The target is a DUF2442 domain-containing protein from unclassified Candidatus Hydrogenedentes, possibly just one domain of it. Its site combines hydrophobic helix surfaces, an acidic strand and nearby loops.

Target sequence: MIRIVEAKAHDDYTVSLVFEDGVQGVVDLSHLKDKGLFHAWSDKTFFLSLQLGGDGALRWGEDIEICPDALYLRVTGKTPEDLFSIPIPETTHA

Starting antibody Fv: VH: EVQLLESGGGLVQPGGSLRLSCAASGFYLFLGKTMWVRQAPGKGLEWVSGIKGSGRPPVYADSVKGRFTISRDNSKNTLYLQMNSLRAEDTAVYYCAYWNPYSIDGDISGIWGQGTMVTVSS VL: DIQMTQSPSTLSASVGDRVTITCRASQSVRSYLAWYQQKPGKAPKLLIYKASYLDSGVPSRFSGSGSGTEFTLTISSLQPDDFATYYCQQDRYGSTFGQGTKVEIK

The predicted pose of the binder on its target:
């Protein structure tokens, strides 16, 4: 699991991220704000209250957390296969 | 389409071993929580073991500690249950399940397989 | 080991009835509680997670409430498809299922 070392939420439902390997990026989370637990983000002050947990995950309050690996894939455009397949001489799955 | 497919069940003698597999398709197991749950014929659900997140240690029910080992191979998107020292009371249908209410890519939060039968009998 | 006790064990009801099932934990599980529905010969189906959130596709007649040690699953107007066995599950300390509540047609 890769860890997030810096995170900042913005008014447009984006989050700026820095990962422990130095990768940086911005993810747009606005599509989630009306879904399941994420409907709490309809209160923008709550969304802006983002905290970085000691485990390197993003947290809002006690009830919402986002996996740092999911965010890393979103920022880098990599696939799960890129994360877990150590020797990859081919890029196709056939 | 999202699916969990268990395999590896069968008839085994007491004291024997069996390895169950649960292959996921349409989503990735490492993004969420995974577990094995069993149900003896005519009985209720019994939680067996789980992996509650990436980088978290496996947890086990007291009834299987020391005998069963859960593992996950993320490159194969497959959950495993190694069952050793099997007893008659381990006879059950074994389900694998996935849960991720925090998915950033969708709104599916709970998925169960259809189960695989394990019978421990001489 | 956390004990999860459901009541009642069996419940007879008619279509249209309001049905309430309770689940009690031997110690606090905060909001780490889920509800499942199971029909004979089928895998369980998640209904409610984190005590009160409906899983995708679950009808709005289902609702969950509670925190700590006491939790309630409510079906506001029972439908024919709702005759099944219901389980609660705590997920704070390892995990434990309740013994189940069978909802039968009256």

Numbering is sequential along each chain. Binder residues are marked VH or VL, and unmarked residues are the target's. Initially, VH Phe30 lies against Asp69, Leu73, Pro80 and Phe84, VH Tyr102 against Leu37, Ile64 and Glu65, and VH Ile104 against Leu32, Ile66, Ala70 and Arg74. All structures and outcomes here are computed predictions, not laboratory measurements.

## Mutant 1

What does swapping VH Ser109 to Lys in CDR-H3 do?

Result: The mutant ranks higher, and the swap is kept. Neither side chain steadily touches the target, and VL Lys50 loses its salt bridge to Asp63, so the contacts leave the gain unexplained.

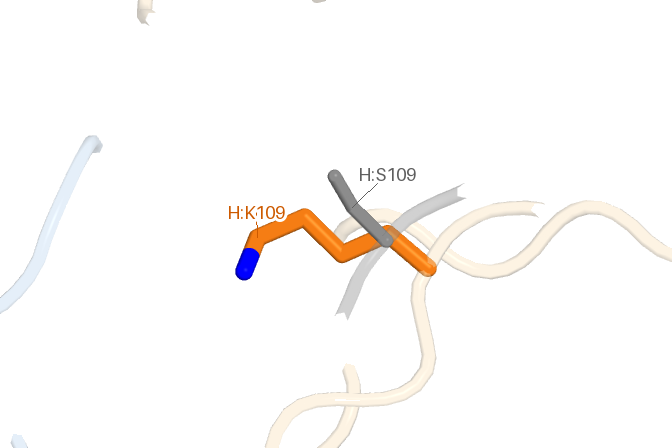
VH Ser109 to Lys, with the old side chain gray, the new orange, and no target residue (blue in close-ups) near enough to draw. The close-ups each come from a single predicted structure, whose polar contacts are dashed; only those that persist from model to model count as bonds in the text.

## Mutant 2

How does VH Ile108 to Leu in CDR-H3 fare with VL Tyr32 to Asn in CDR-L1?

Result: The pair ranks about level with the best design so far and is not kept. VH position 108 has no steady contact either way. The shorter VL Asn32 loses tyrosine's hydrogen bond to the Glu62 backbone, while VH Ser54 gains one to Asp69, perhaps compensating.

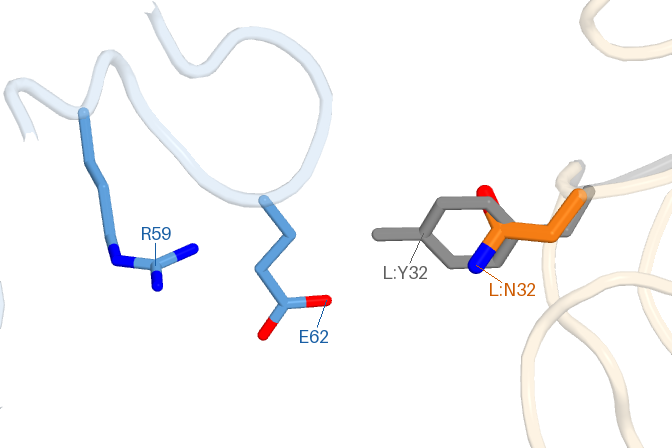
VL Tyr32 to Asn, with Arg59 and Glu62.

## Mutant 3

What about VH Phe30 to Ile in CDR-H1 plus VH Tyr102 to Lys in CDR-H3?

Result: This is predicted to be severely damaging, and the binder cannot be placed reliably. One lost ring covered Pro80, Leu83 and Phe84, the other Leu37 and Ile64. A charged lysine probably suits such greasy surfaces poorly, but neither swap is isolated.

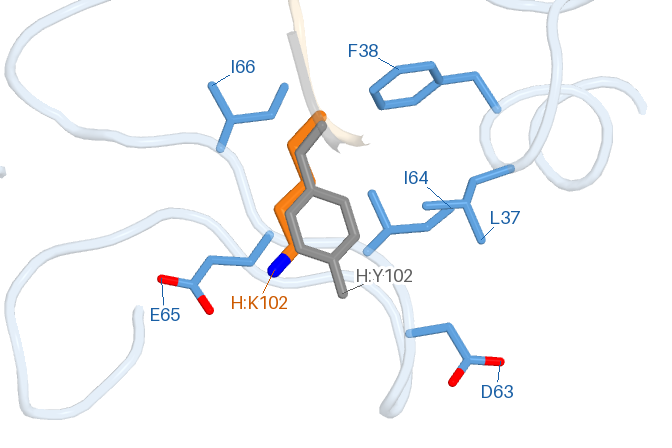
VH Tyr102 to Lys, near Leu37, Ile64 and Glu65.

## Mutant 4

What follows from two aromatic swaps, VH Phe30 to Tyr and VL Tyr32 to Trp?

Result: The mutant underperforms in silico. VH Tyr30 keeps Asp69, Pro80 and Phe84 but loses Leu83, and VL Trp32 only grazes Glu62 and Asp63, without the backbone hydrogen bond. New links from VH Ser54 to Asp69 and VH Arg56 to Glu65 apparently fail to compensate.

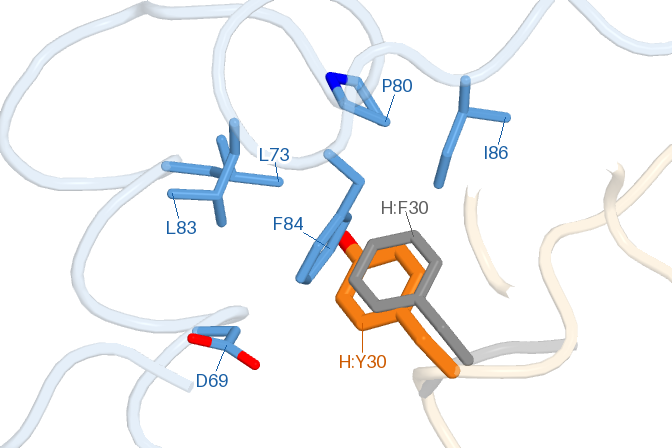
VH Phe30 to Tyr, among Asp69, Pro80, Leu83 and Phe84.

## Mutant 5

How does the design take VH Leu31 to Phe in CDR-H1 with VH Tyr102 to Pro?

Result: It ranks far lower, with no dependable binding geometry. The leucine rested on Ala70, where a ring may be too bulky, and proline probably cannot cover Leu37 and Ile64 as tyrosine did. Either could be responsible.

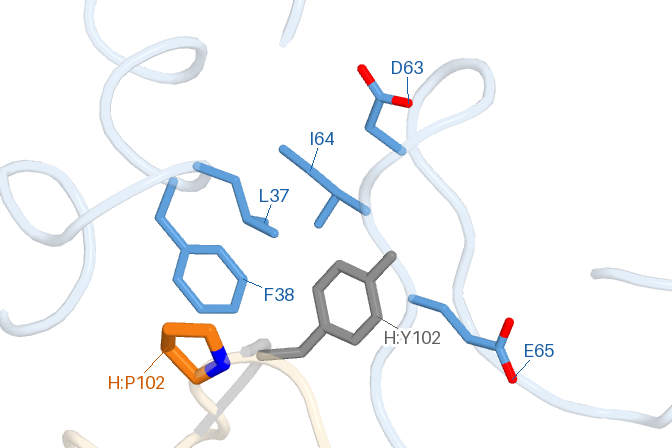
VH Tyr102 to Pro, beside Leu37, Ile64 and Glu65.

## Mutant 6

Within CDR-H3, what comes of VH Trp99 to Phe and VH Gly106 to Ile?

Result: The pair outperforms the best design so far in silico, and both swaps carry forward. Neither position steadily contacts the target, before or after, so they may act through loop shape. VH Tyr28 and VH Phe30 gain Leu73, and VH Asp107 meets Lys35, while VH Ser54 leaves Met1 and VL Arg30 loses its salt bridge to Glu62.

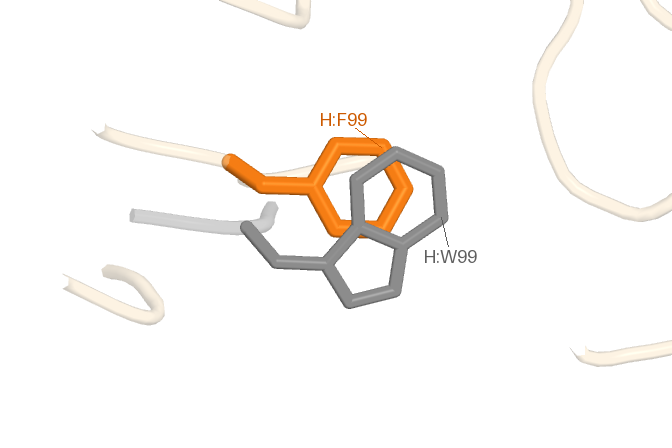
VH Trp99 to Phe, with no target residue close enough to show.

## Mutant 7

Where does VH Leu31 to Val land when paired with the framework swap VL Tyr49 to Lys?

Result: It ranks far lower, and its placement becomes uncertain. The leucine touched Asp69 and Ala70, and the tyrosine covered Leu37. Shortening one and charging the other plausibly weakens packing at both spots, though their shares are unknown.

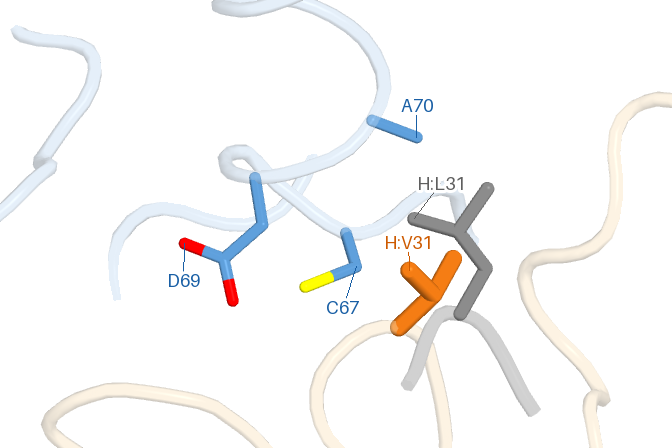
VH Leu31 to Val, with Cys67, Asp69 and Ala70.

## Mutant 8

Does VH Leu31 to Ile alone make a difference?

Result: The swap is predicted to be damaging. Isoleucine keeps Ala70 but trades Asp69 for Cys67. The two side chains are equal in size, so shape seems to matter: branching next to the backbone may fit less well here.

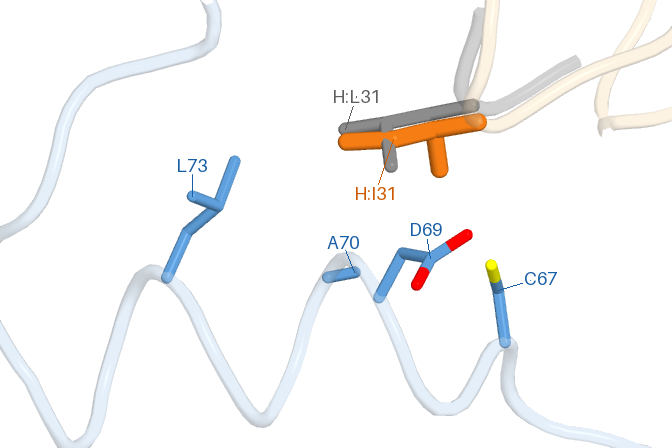
VH Leu31 to Ile, near Cys67, Asp69 and Ala70.

## Mutant 9

What happens with VH Arg56 to Gly in CDR-H2?

Result: It is predicted to be tolerated, ranking about the same, and is not kept. Neither residue holds a steady contact, which may explain the indifference. VH Ile104 loses its backbone hydrogen bond to His31 at no evident cost.

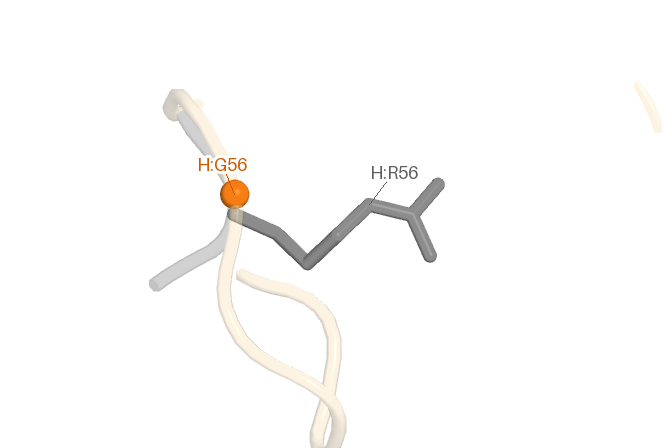
VH Arg56 to Gly, with no target residue within drawing range.

## Mutant 10

How do VH Ile104 to Ser in CDR-H3 and VL Arg30 to Ser in CDR-L1 perform?

Result: They underperform badly in silico, leaving no trustworthy pose. VH Ile104 nestled among Leu32, Ile66, Ala70 and Leu71, a hydrophobic pocket that small, polar serine would fill poorly. VL Arg30 had no steady contact, so the VH swap is the likelier cause, though unproven.

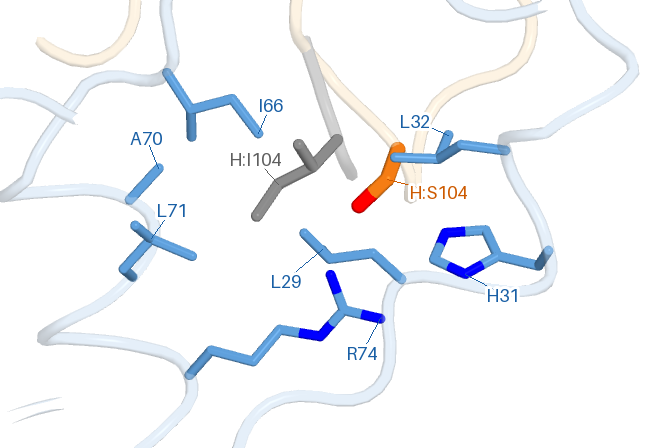
VH Ile104 to Ser, laid onto the earlier design's pose among Leu32, Ile66, Ala70 and Leu71.

## Mutant 11

What does VH Tyr102 to Pro do by itself?

Result: It ranks far lower, and the prediction settles on no convincing complex. Tyrosine lay across Leu37, Ile64 and Glu65 and hydrogen-bonded to the Asp63 backbone. Proline lacks both the aromatic ring and the hydroxyl, and may also distort the loop. This swap alone could account for mutant 5.

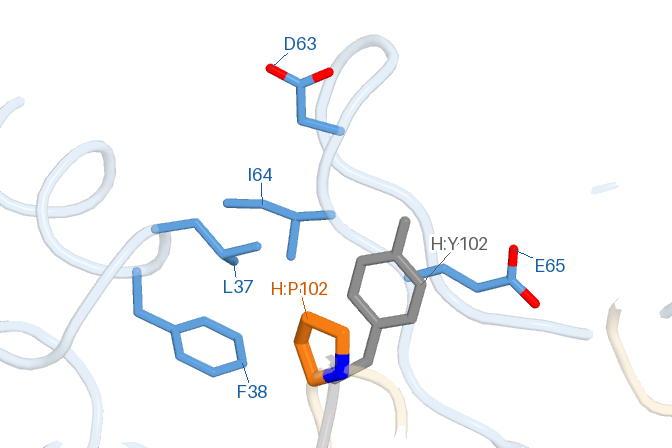
VH Tyr102 to Pro, with Leu37, Asp63, Ile64 and Glu65.

## Mutant 12

And what of VH Phe30 to Leu?

Result: The ranking is essentially unchanged, and phenylalanine stays. Leucine holds Asp69 and Pro80 while giving up Leu73 and Phe84, suggesting that a suitably shaped hydrophobic side chain can serve here without a ring.

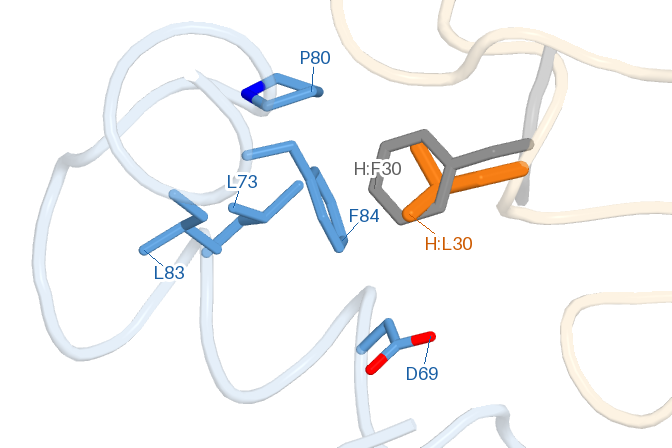
VH Phe30 to Leu, among Asp69, Leu73, Pro80 and Phe84.

## Mutant 13

How does CDR-H3 respond to VH Ile104 to Gly with VH Asp107 to Glu?

Result: The combination is predicted to be highly damaging, with no reliable placement. Glycine leaves nothing to fill the pocket around Leu32 and Ile66. Glutamate keeps the charge that paired with Lys35 but reaches farther. The empty pocket seems the larger problem, although the swaps are not separated.

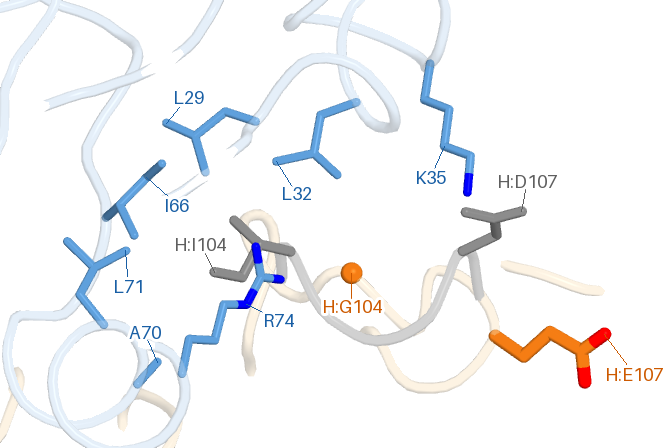
VH Ile104 to Gly and VH Asp107 to Glu, with Leu32, Lys35, Ile66 and Ala70.

## Mutant 14

What is the effect of VH Phe30 to Asn plus VH Asp107 to Tyr?

Result: The mutant ranks far lower, and the binder shifts. Polar VH Asn30 exchanges packing on Leu73, Pro80 and Phe84 for a hydrogen bond to Asp69, and uncharged VH Tyr107 loses the Lys35 salt bridge. Either loss could drive the decline. VH Asp105 also releases Arg74, and VL Lys50 the Asp63 backbone, while VH Ile106 gains Lys35 and VL Arg30 regains Glu62.

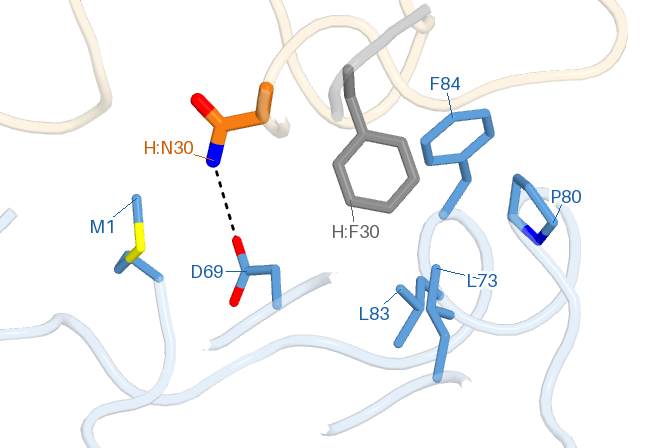
VH Phe30 to Asn, near Asp69, Leu73, Pro80 and Phe84.

## Mutant 15

What comes of VH Ser54 to Arg in CDR-H2 and VH Asn100 to Asp in CDR-H3?

Result: The pair is predicted to be advantageous, and both swaps are kept. Where serine only brushed Asp69, the long, positive arginine forms a salt bridge with it and leans on Phe84. VH position 100 makes no steady contact either way, but may contribute indirectly. Meanwhile, VH Phe30 trades Leu73 for Leu83, and VL Lys50 loses its hydrogen bond to the Asp63 backbone.

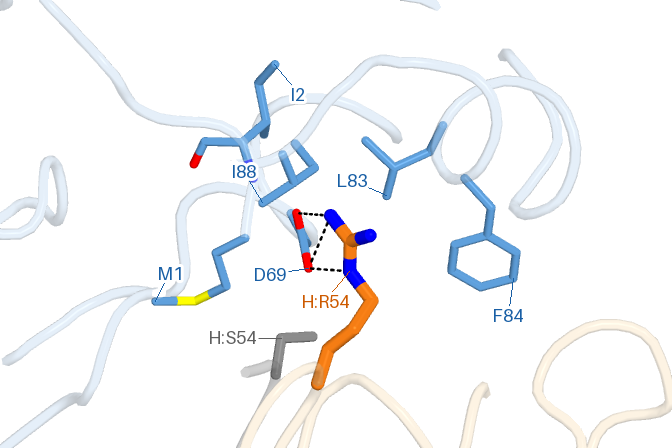
VH Ser54 to Arg, with Met1, Asp69 and Phe84.

## Mutant 16

How does VH Arg54 to Ser fare alongside VH Arg56 to Gly?

Result: It ranks lower than the best design so far. VH Ser54 loses both Asp69 and Phe84, whereas VH Arg56 had merely skimmed Thr92. Since VH Arg56 to Gly was tolerated in an earlier design, losing VH Arg54 probably explains the drop.

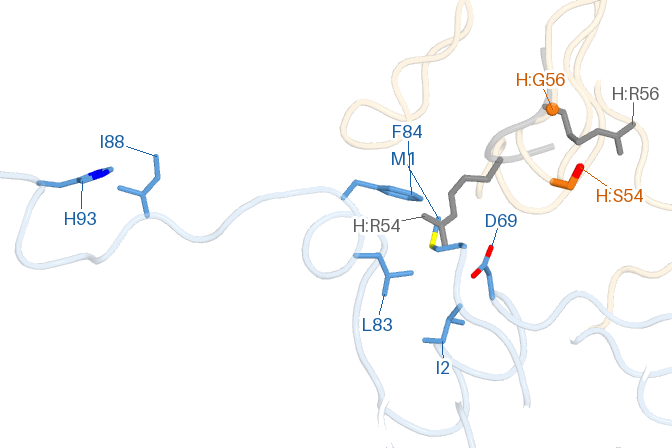
VH Arg54 to Ser and VH Arg56 to Gly, near Met1, Asp69 and Phe84.

## What this target wants

Mutant 15 is the overall best, ranking far higher than the start, with a confidently predicted interface. Its swaps are all in VH: Ser54 to Arg, Trp99 to Phe, Asn100 to Asp, Gly106 to Ile and Ser109 to Lys.

Final design: VH: EVQLLESGGGLVQPGGSLRLSCAASGFYLFLGKTMWVRQAPGKGLEWVSGIKGRGRPPVYADSVKGRFTISRDNSKNTLYLQMNSLRAEDTAVYYCAYFDPYSIDIDIKGIWGQGTMVTVSS VL: DIQMTQSPSTLSASVGDRVTITCRASQSVRSYLAWYQQKPGKAPKLLIYKASYLDSGVPSRFSGSGSGTEFTLTISSLQPDDFATYYCQQDRYGSTFGQGTKVEIK

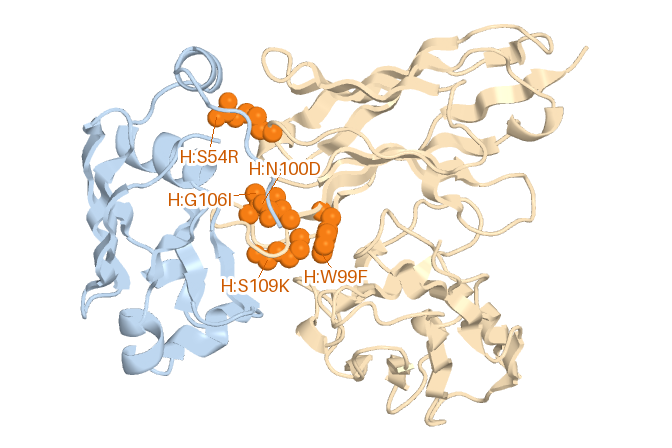
The final complex, with the target pale blue, the binder pale orange and side chains that differ from the start as orange spheres.

The predictions favor a hydrophobic core: tyrosine at VH 102 over Leu37 and Ile64, isoleucine at VH 104 between Leu32 and Ile66, leucine at VH 31 on Ala70, and phenylalanine or leucine at VH 30 by Pro80. VL Tyr49 and VL Tyr53 add cover around Leu37. At the rim, they favor complementary charges, with VH Arg54 facing Asp69, VH Asp105 facing Arg74 and VH Asp107 facing Lys35. CDR-H3 residues without steady contacts can matter too.

The predictions argue directly against proline at VH 102 and isoleucine at VH 31. Less certainly, because the evidence comes from paired swaps, they disfavor shrinking VH Ile104, putting polar or charged side chains on the hydrophobic patches, and removing the charge opposite Lys35.